# Side-chain replacements in a minibinder against a Micromonospora HIT protein

The site on this Micromonospora histidine triad (HIT) family protein mixed nonpolar side chains with charged residues and exposed backbone. A binder had to cover the nonpolar parts without stranding polar groups. All structures and binding effects were computed, not measured.

Target: MNLSCVFCSVTAGVTDPGVCLAVNNEFVVFPALHQRPNNRGHMLLVPAGHVGGIADVPPEKAGPMLAALQVTTQAVKAAFGASGTTVRLNLGPPAQDIFHLHWHIIPRYVGDDFNSAKSSEVPLNERLQLTAKLGQHLVRRASTRVRK

Starting 94-residue binder, the first working design: NFLEELIEEVEKEFSAGKRLEKVGVILAKVQDPKEEIKLLKVIAKVFKKLKKNKDVREAIKVLIKRLESLIKLADPKAKKEYKKLKKEFKKILK

The two are predicted to dock like this:
């Protein structure tokens, strides 16, 4: 557990407690600090354990990662009424600014000005509302085992 | 019910002092402070039995920091319970 990493701190609930949702036993999701005005619901899908980039993902976590992407893209689309999602992965400088693996999952709409709109910082209470909205569209699982 | 199943999973997952990076994931399965408080009480009982384990002691330090952050944000009722839990985890470290 490396609390000097901001995403380790978030996943541990030391920073912004309550903002994370478990997607499965390996991955959590939480709202990005910056949100576009027309694409609210921009989520970060993050491994709970510290992994710097996709090349560092152990083979046994590849399946859980794909499953987490599948579940999260569908949940974001449903929760925010999106036509589709943009899924991005930034790897290494200058693209990556926090060296804990994080997938961007962004709800998209016709005419949303995605490429021209500027993101702005969003307060914690608004991010908690985004978490709650997404959570209504995720199936709660107690067991660490994946069925089927 | 979901919370009872999650409590059983906590007891199973952590009883050997393994997979302690999963504490954050397990707590992220609940959003209600009442459910979180119940889980933290179970975690405290399990970790008390493992108090000499190096990784368990580090996990307790992280949980104390989490509780400090929760206390800053909580309503008065939850704040009282989080303070009790913080004291309990600190006692385990002694």
């Amino acid at each position: 557990m490396n609390l000097s990493c901001v995403f380790c701190s978030v996943t541990a609930g030391v920073t912004d407690p309550g903002v994370c949702l478990a997607v499965n036993n390996e991955f959590v999701v939480f709202p990005a600090l910056h949100q576009r005005p027309n694409n609210r619901g921009h989520m970060l899908l993050v491994p709970a354990g510290h992994v710097g980039g996709i090349a560092d993902v152990p083979p046994e976590k590849a399946g859980p990662m794909l499953a987490a992407l599948q579940v999260t893209t569908q949940a974001v689309k449903a929760a925010f009424g999106a036509s589709g999602t943009t899924v991005r992965l930034n790897l290494g400088p200058p693209a990556q600014d926090i060296f804990h693996l994080h997938w961007h999952i962004i709800p998209r709409y016709v005419g949303d000005d995605f490429n021209s709109a500027k993101s702005s910082e969003v307060p914690l209470n608004e991010r908690l509302q985004l978490t709650a909205k997404l959570g209504q569209h995720l199936v709660r699982r107690a067991s660490t085992r994946v069925r089927k | 019910n979901f919370l009872e199943e999650l409590i059983e999973e906590v007891e199973k997952e952590f009883s050997a002092g393994k997979r302690l990076e999963k504490v954050g994931v397990i707590l992220a399965k609940v959003q209600d402070p009442k459910e979180e408080i119940k889980l933290l009480k179970v975690i405290a009982k399990v970790f008390k039995k493992l108090k000499k384990n190096k990784d368990v002691r580090e996990a307790i330090k992280v949980l104390i920091k989490r509780l400090e952050s929760l206390i800053k944000l909580a309503d008065p009722k939850a704040k009282k319970e989080y303070k009790k839990l913080k004291k309990e985890f600190k006692k385990i470290l002694k």

## L6V/K65H/R66E

The predicted effect of L6V/K65H/R66E on affinity was strongly detrimental. Binder Leu6 had touched target Ala142, Lys65 had lain against target Leu3 and Val14, and Arg66 had hydrogen-bonded to the target's Ala12 backbone. Glutamate cannot donate that bond, a possible cause, but the mutant could not be reliably placed.

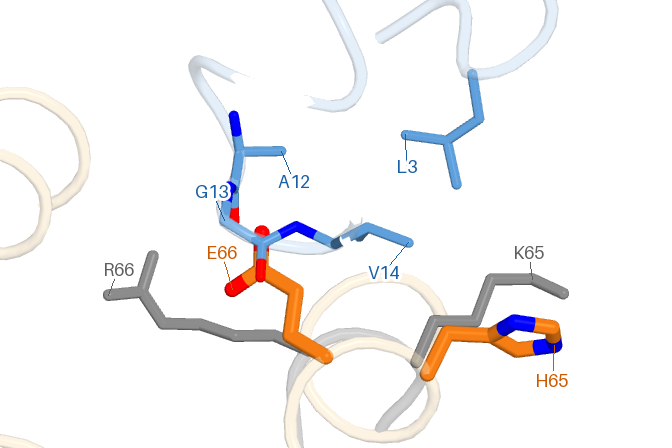
R66E and K65H overlaid on the earlier pose near target Leu3, Ala12, Gly13 and Val14, with old side chains gray, new ones orange and target residues blue. The close-ups each come from a single predicted structure, whose polar contacts are dashed; the text follows the consensus of the predictions, so the two can differ.

## F2L/E5S/K22F

Relative to the working design, F2L/E5S/K22F seemed to strongly disfavor complex formation, leaving the modelled pose uncertain. The replacements shrank binder Phe2, which had covered target Arg140 to Ala142, and removed Lys22's bonds to target Asn25 and Glu26. Binder Glu5 had been peripheral.

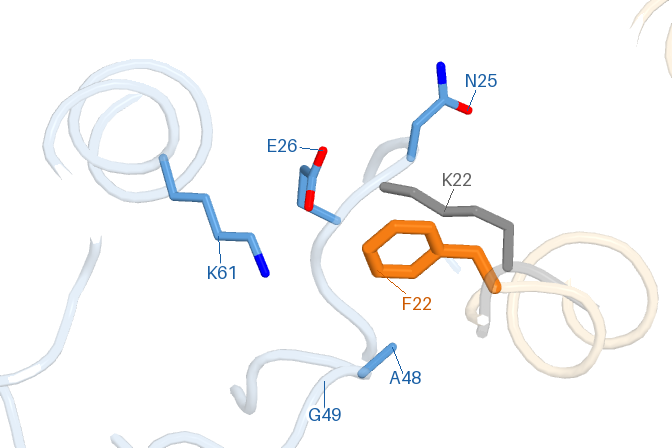
K22F near target Asn25, Glu26 and Lys61.

## K22D/K29L/E35G

For predicted binding, K22D/K29L/E35G was very detrimental, and no dependable complex emerged. Binder Lys22 and Glu35 had formed salt bridges with target Glu26 and Arg140, while Lys29 had hydrogen-bonded to target Asn25, Arg141 and Ala142. None of the new side chains could reproduce these bonds.

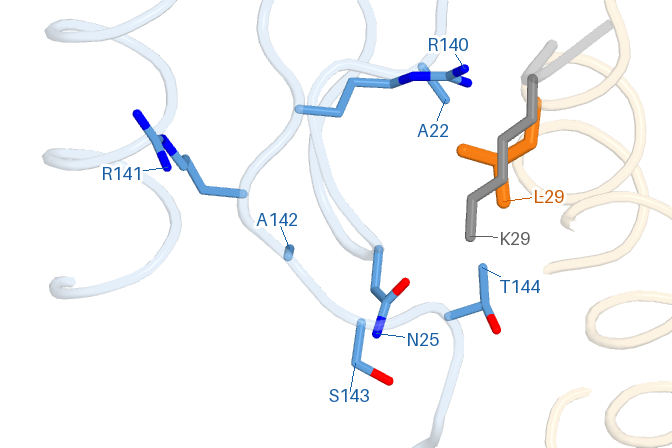
K29L near target Ala22, Asn25 and Arg140 to Thr144.

## E13R/V30P/R66Q

With E13R/V30P/R66Q, predicted binding declined sharply and the pose was unresolved. Binder Glu13 and Val30 had made little or no contact. Glutamine may have been too short to match Arg66's reach to target Ala12, or proline may have distorted the binder's loop.

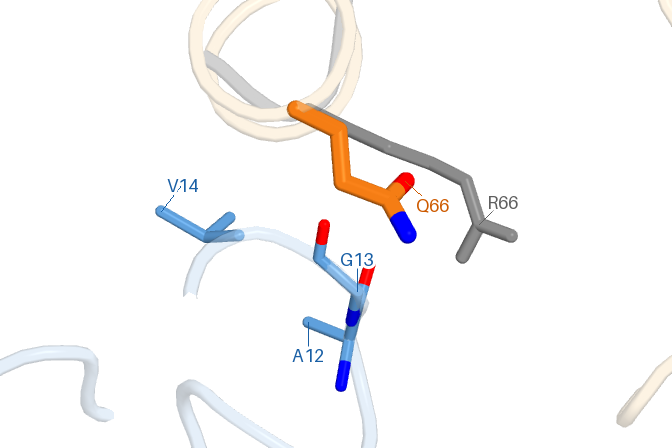
R66Q overlaid on the earlier pose near target Ala12, Gly13 and Val14.

## K22A/G24L/V25S

Under K22A/G24L/V25S, interaction was expected to be heavily disfavored, with no trustworthy pose. Besides removing Lys22's bonds, the mutant shortened binder Val25, which had rested against target Asn25. Leucine may also have crowded the space between binder Gly24 and target Thr11.

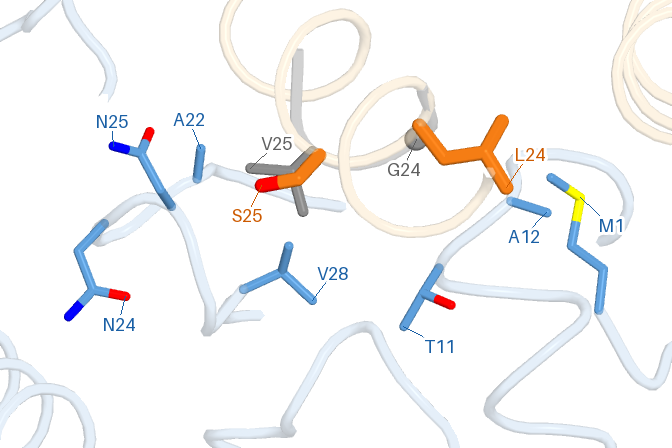
V25S and G24L overlaid on the earlier pose near target Thr11, Ala12 and Asn25.

## E9F/E13I/A59N

The computed effect of E9F/E13I/A59N on affinity was severely detrimental, and the binder's placement was uncertain. Of the original residues, only Glu9 had a steady contact, with target Ser143, so the interface did not explain the loss.

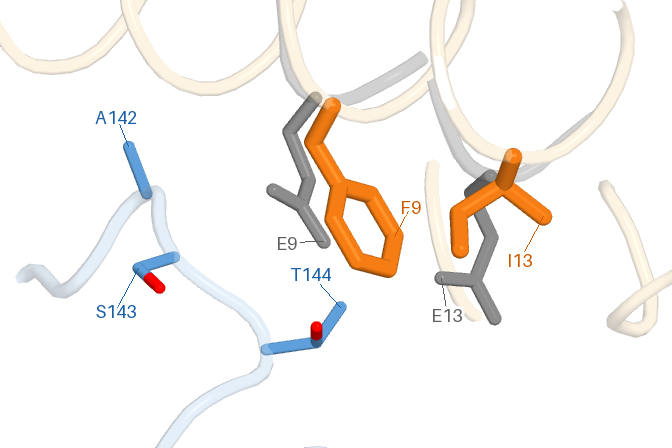
E9F and E13I overlaid on the earlier pose near target Ala142, Ser143 and Thr144.

## A28N/K29F/K65L

A28N/K29F/K65L appeared to favor complex formation in the model and became the working design. Binder Asn28 kept alanine's contacts with target Cys20 to Ala22, including a backbone-to-backbone hydrogen bond with Ala22, and added a bond to the target's Thr11 backbone.

Binder Phe29 gave up lysine's hydrogen bonds but spread across target Ala22, Asn24 and Arg140 to Ala142, its backbone bonding to Arg140. Binder Leu65 retained only target Val14. The added polar anchor and broad aromatic contact plausibly helped, though neither was tested alone.

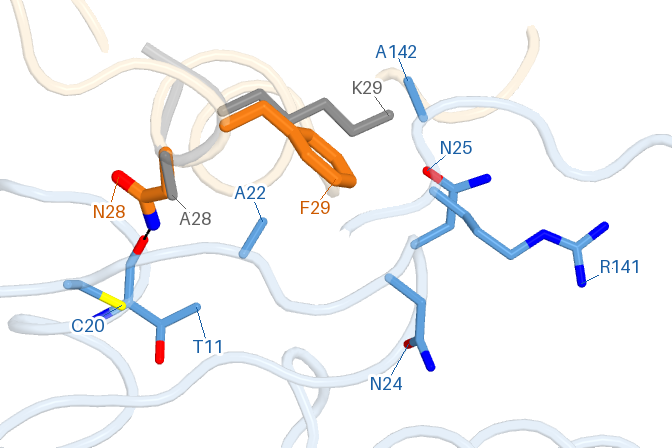
K29F and A28N near target Thr11, Cys20, Ala22, Asn24, Arg141 and Ala142.

## E21D/L65E/S69N

For modelled binding, E21D/L65E/S69N was detrimental, and the pose shifted. Binder positions 65 and 69 both left target Val14: Glu65 met target Pro17, while Asn69 bonded to that proline's backbone and touched target Leu128. Binder Asp21 lost a marginal contact with target Met1. A carboxylate probably suited the nonpolar Val14 less well than leucine had.

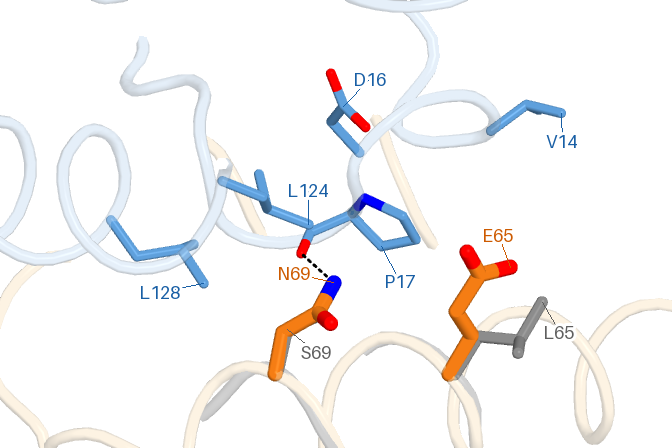
S69N and L65E near target Val14, Pro17 and Leu128, with the old binder overlaid on the new pose.

## E9R/K22Y/R66L

E9R/K22Y/R66L brought a steep decline in predicted binding and no credible pose. It reversed the binder's charge beside target Ser143 and removed side-chain bonds to target Glu26 and Ala12. This was another loss involving binder Arg66, again alongside other replacements.

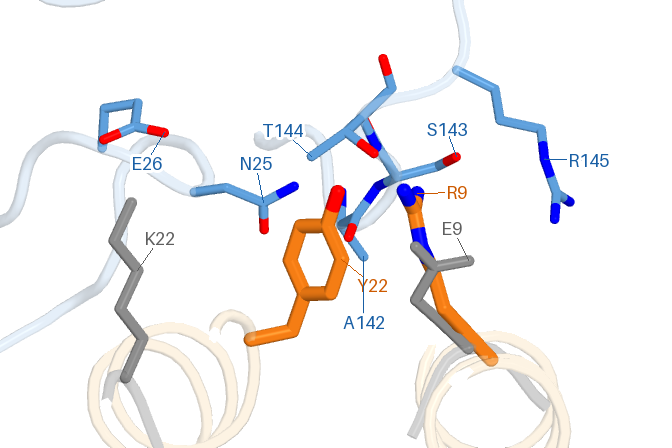
K22Y and E9R overlaid on the earlier pose near target Asn25, Glu26 and Ala142 to Arg145.

## E9N/K22N/F29Y

Under E9N/K22N/F29Y, predicted interaction was essentially unaffected, and the working design stayed. Binder Tyr29 kept most of phenylalanine's contacts and added hydrogen bonds to target Asn24 and Asn25, while Asn9 bonded to the target's Ala142 backbone.

Binder Asn22 lost the salt bridge to target Glu26 but also escaped the like charge of target Lys61. That bridge therefore seemed dispensable, at least with these new bonds present.

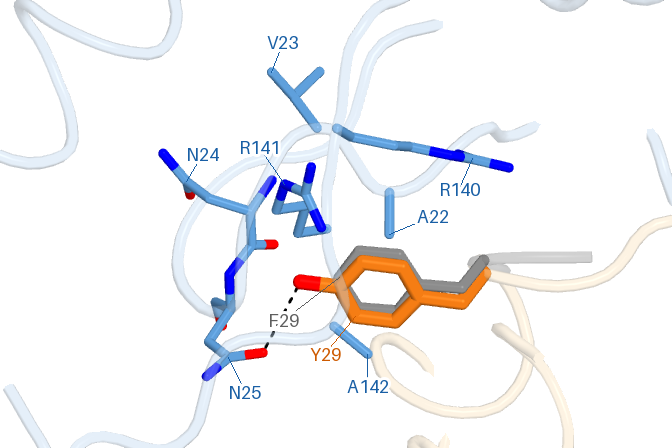
F29Y near target Ala22 to Asn25 and Arg140 to Ala142.

## E9Q/L70F/L73E

No appreciable effect on affinity was expected from E9Q/L70F/L73E, which was not carried forward. Binder Gln9 traded target Ser143 for glancing contacts. Binder Phe70 and Glu73 both kept target Pro17, the former adding Gly13 and Gly18 and the latter Leu124. Wider coverage here brought no evident net gain.

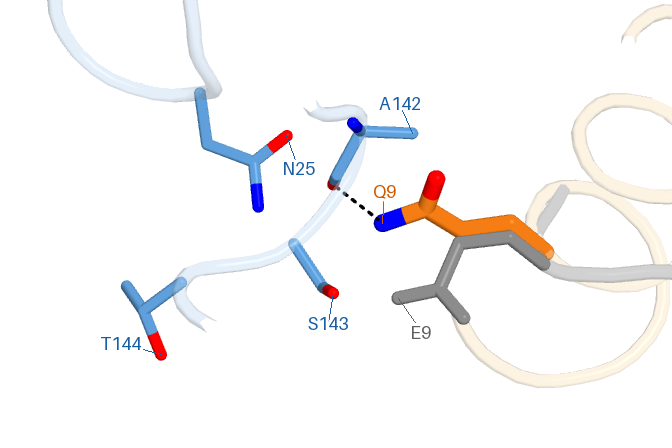
E9Q near target Asn25 and Ala142 to Thr144.

## N28W/Q31M/L70I

N28W/Q31M/L70I was predicted to greatly disfavor complex formation and could not be positioned with confidence. Binder Gln31 had touched target Leu21 and Thr131, and Leu70 target Pro17. Tryptophan was probably too bulky for position 28, where the two backbones met and asparagine had reached target Thr11.

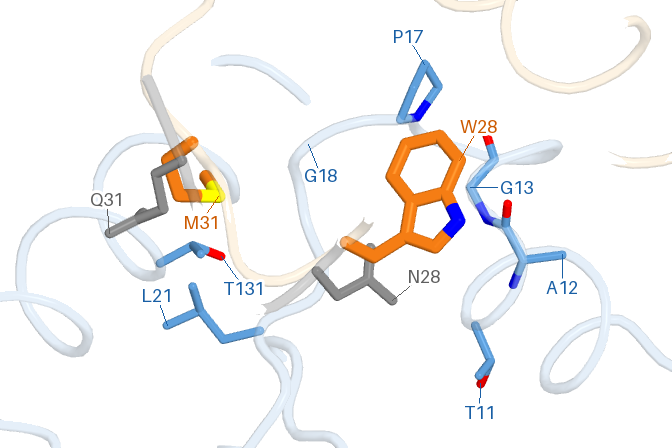
N28W and Q31M overlaid on the earlier pose near target Thr11, Leu21 and Thr131.

## I7K/A16K/F29S

For computed binding, I7K/A16K/F29S was detrimental. Binder positions 7 and 16 had no steady target contact before or after, whereas Ser29 only grazed target Ala22 and Arg140. Loss of the ring's broad contact was the likeliest cause, although the lysines could have affected the binder's fold.

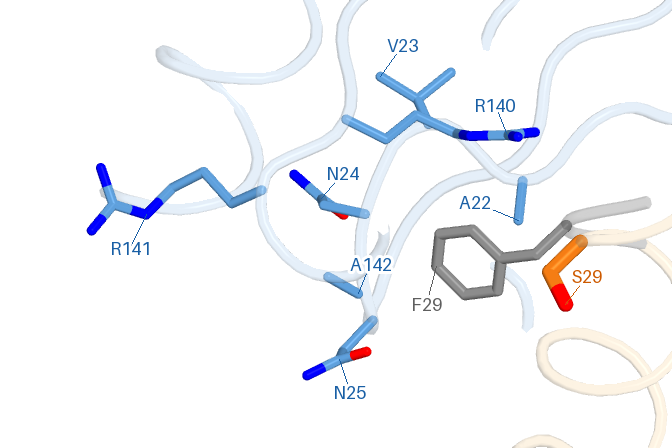
F29S near target Ala22 to Asn25 and Arg140 to Ala142.

## E9Y/G24P/S69G

With E9Y/G24P/S69G, predicted binding improved, and this mutant became the working design. Binder Pro24 settled against target Met1 and Ala12, where glycine had only skimmed the surface, and Lys22 regained its bond to the target's Asn25 backbone.

Binder Tyr9 left target Ser143 and just brushed Asn25, while Gly69 lost serine's bond to the target's Val14 backbone. Proline's compact nonpolar ring thus offered the most plausible explanation.

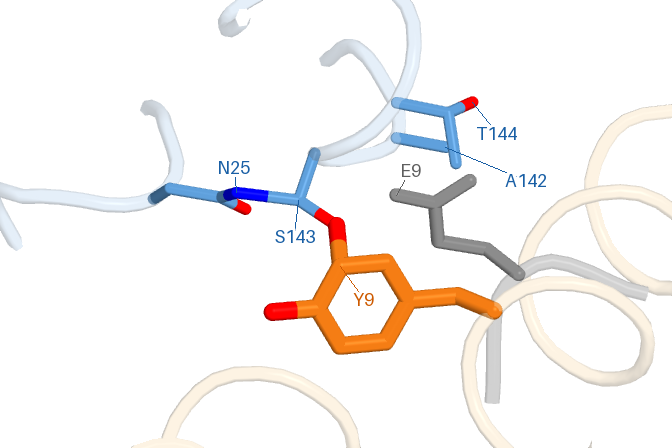
E9Y near target Asn25 and Ala142 to Thr144.

## D32S/A59V/L73I

Under D32S/A59V/L73I, interaction was predicted to be favored, and the replacements were kept. Binder Val59 reached target Met1, which alanine had not, and Val62 joined it there. Binder Ile73 kept target Pro17 but lost Leu124, and position 32 remained without steady contact. Enclosing the methionine in nonpolar side chains may have supplied the gain.

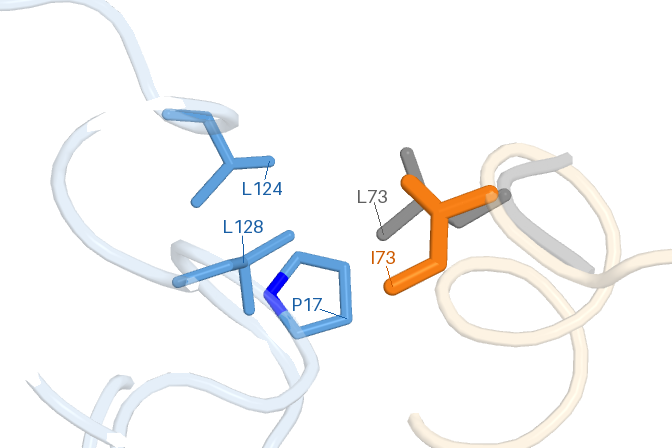
L73I near target Pro17, Leu124 and Leu128.

## The resulting design

The best design carried E9Y/G24P/A28N/K29F/D32S/A59V/K65L/S69G/L73I. It had a confidently modelled interface and was predicted to bind far better than the starting binder.

Final sequence: NFLEELIEYVEKEFSAGKRLEKVPVILNFVQSPKEEIKLLKVIAKVFKKLKKNKDVREVIKVLILRLEGLIKIADPKAKKEYKKLKKEFKKILK

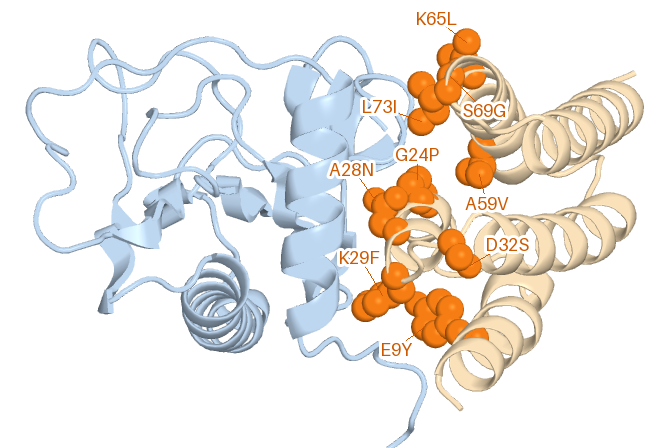
The final complex, with the target pale blue, the binder pale orange and side chains that differ from the start as orange spheres.

## What the predictions favored

Although no replacement was tested alone, the predictions favored a core built on the binder's second helix. This placed a small hydrogen-bond donor at position 28, between the target's Thr11 and Ala22 backbones, and an aromatic ring at 29, spanning target Ala22 and Arg140.

Around that core, they favored compact nonpolar binder residues: Pro24, Val59 and Val62 around target Met1, Leu65 against target Val14, and Ile73 against target Pro17. Binder Arg66, bonded to the target's Ala12 backbone, seemed worth retaining, as every mutant lacking it fared far worse. Binder position 22 accepted lysine or asparagine, while position 9 showed no consistent preference.

The predictions argued against bulky side chains at binder positions 24 and 28, leucine or serine at 29, and an acidic residue facing target Val14.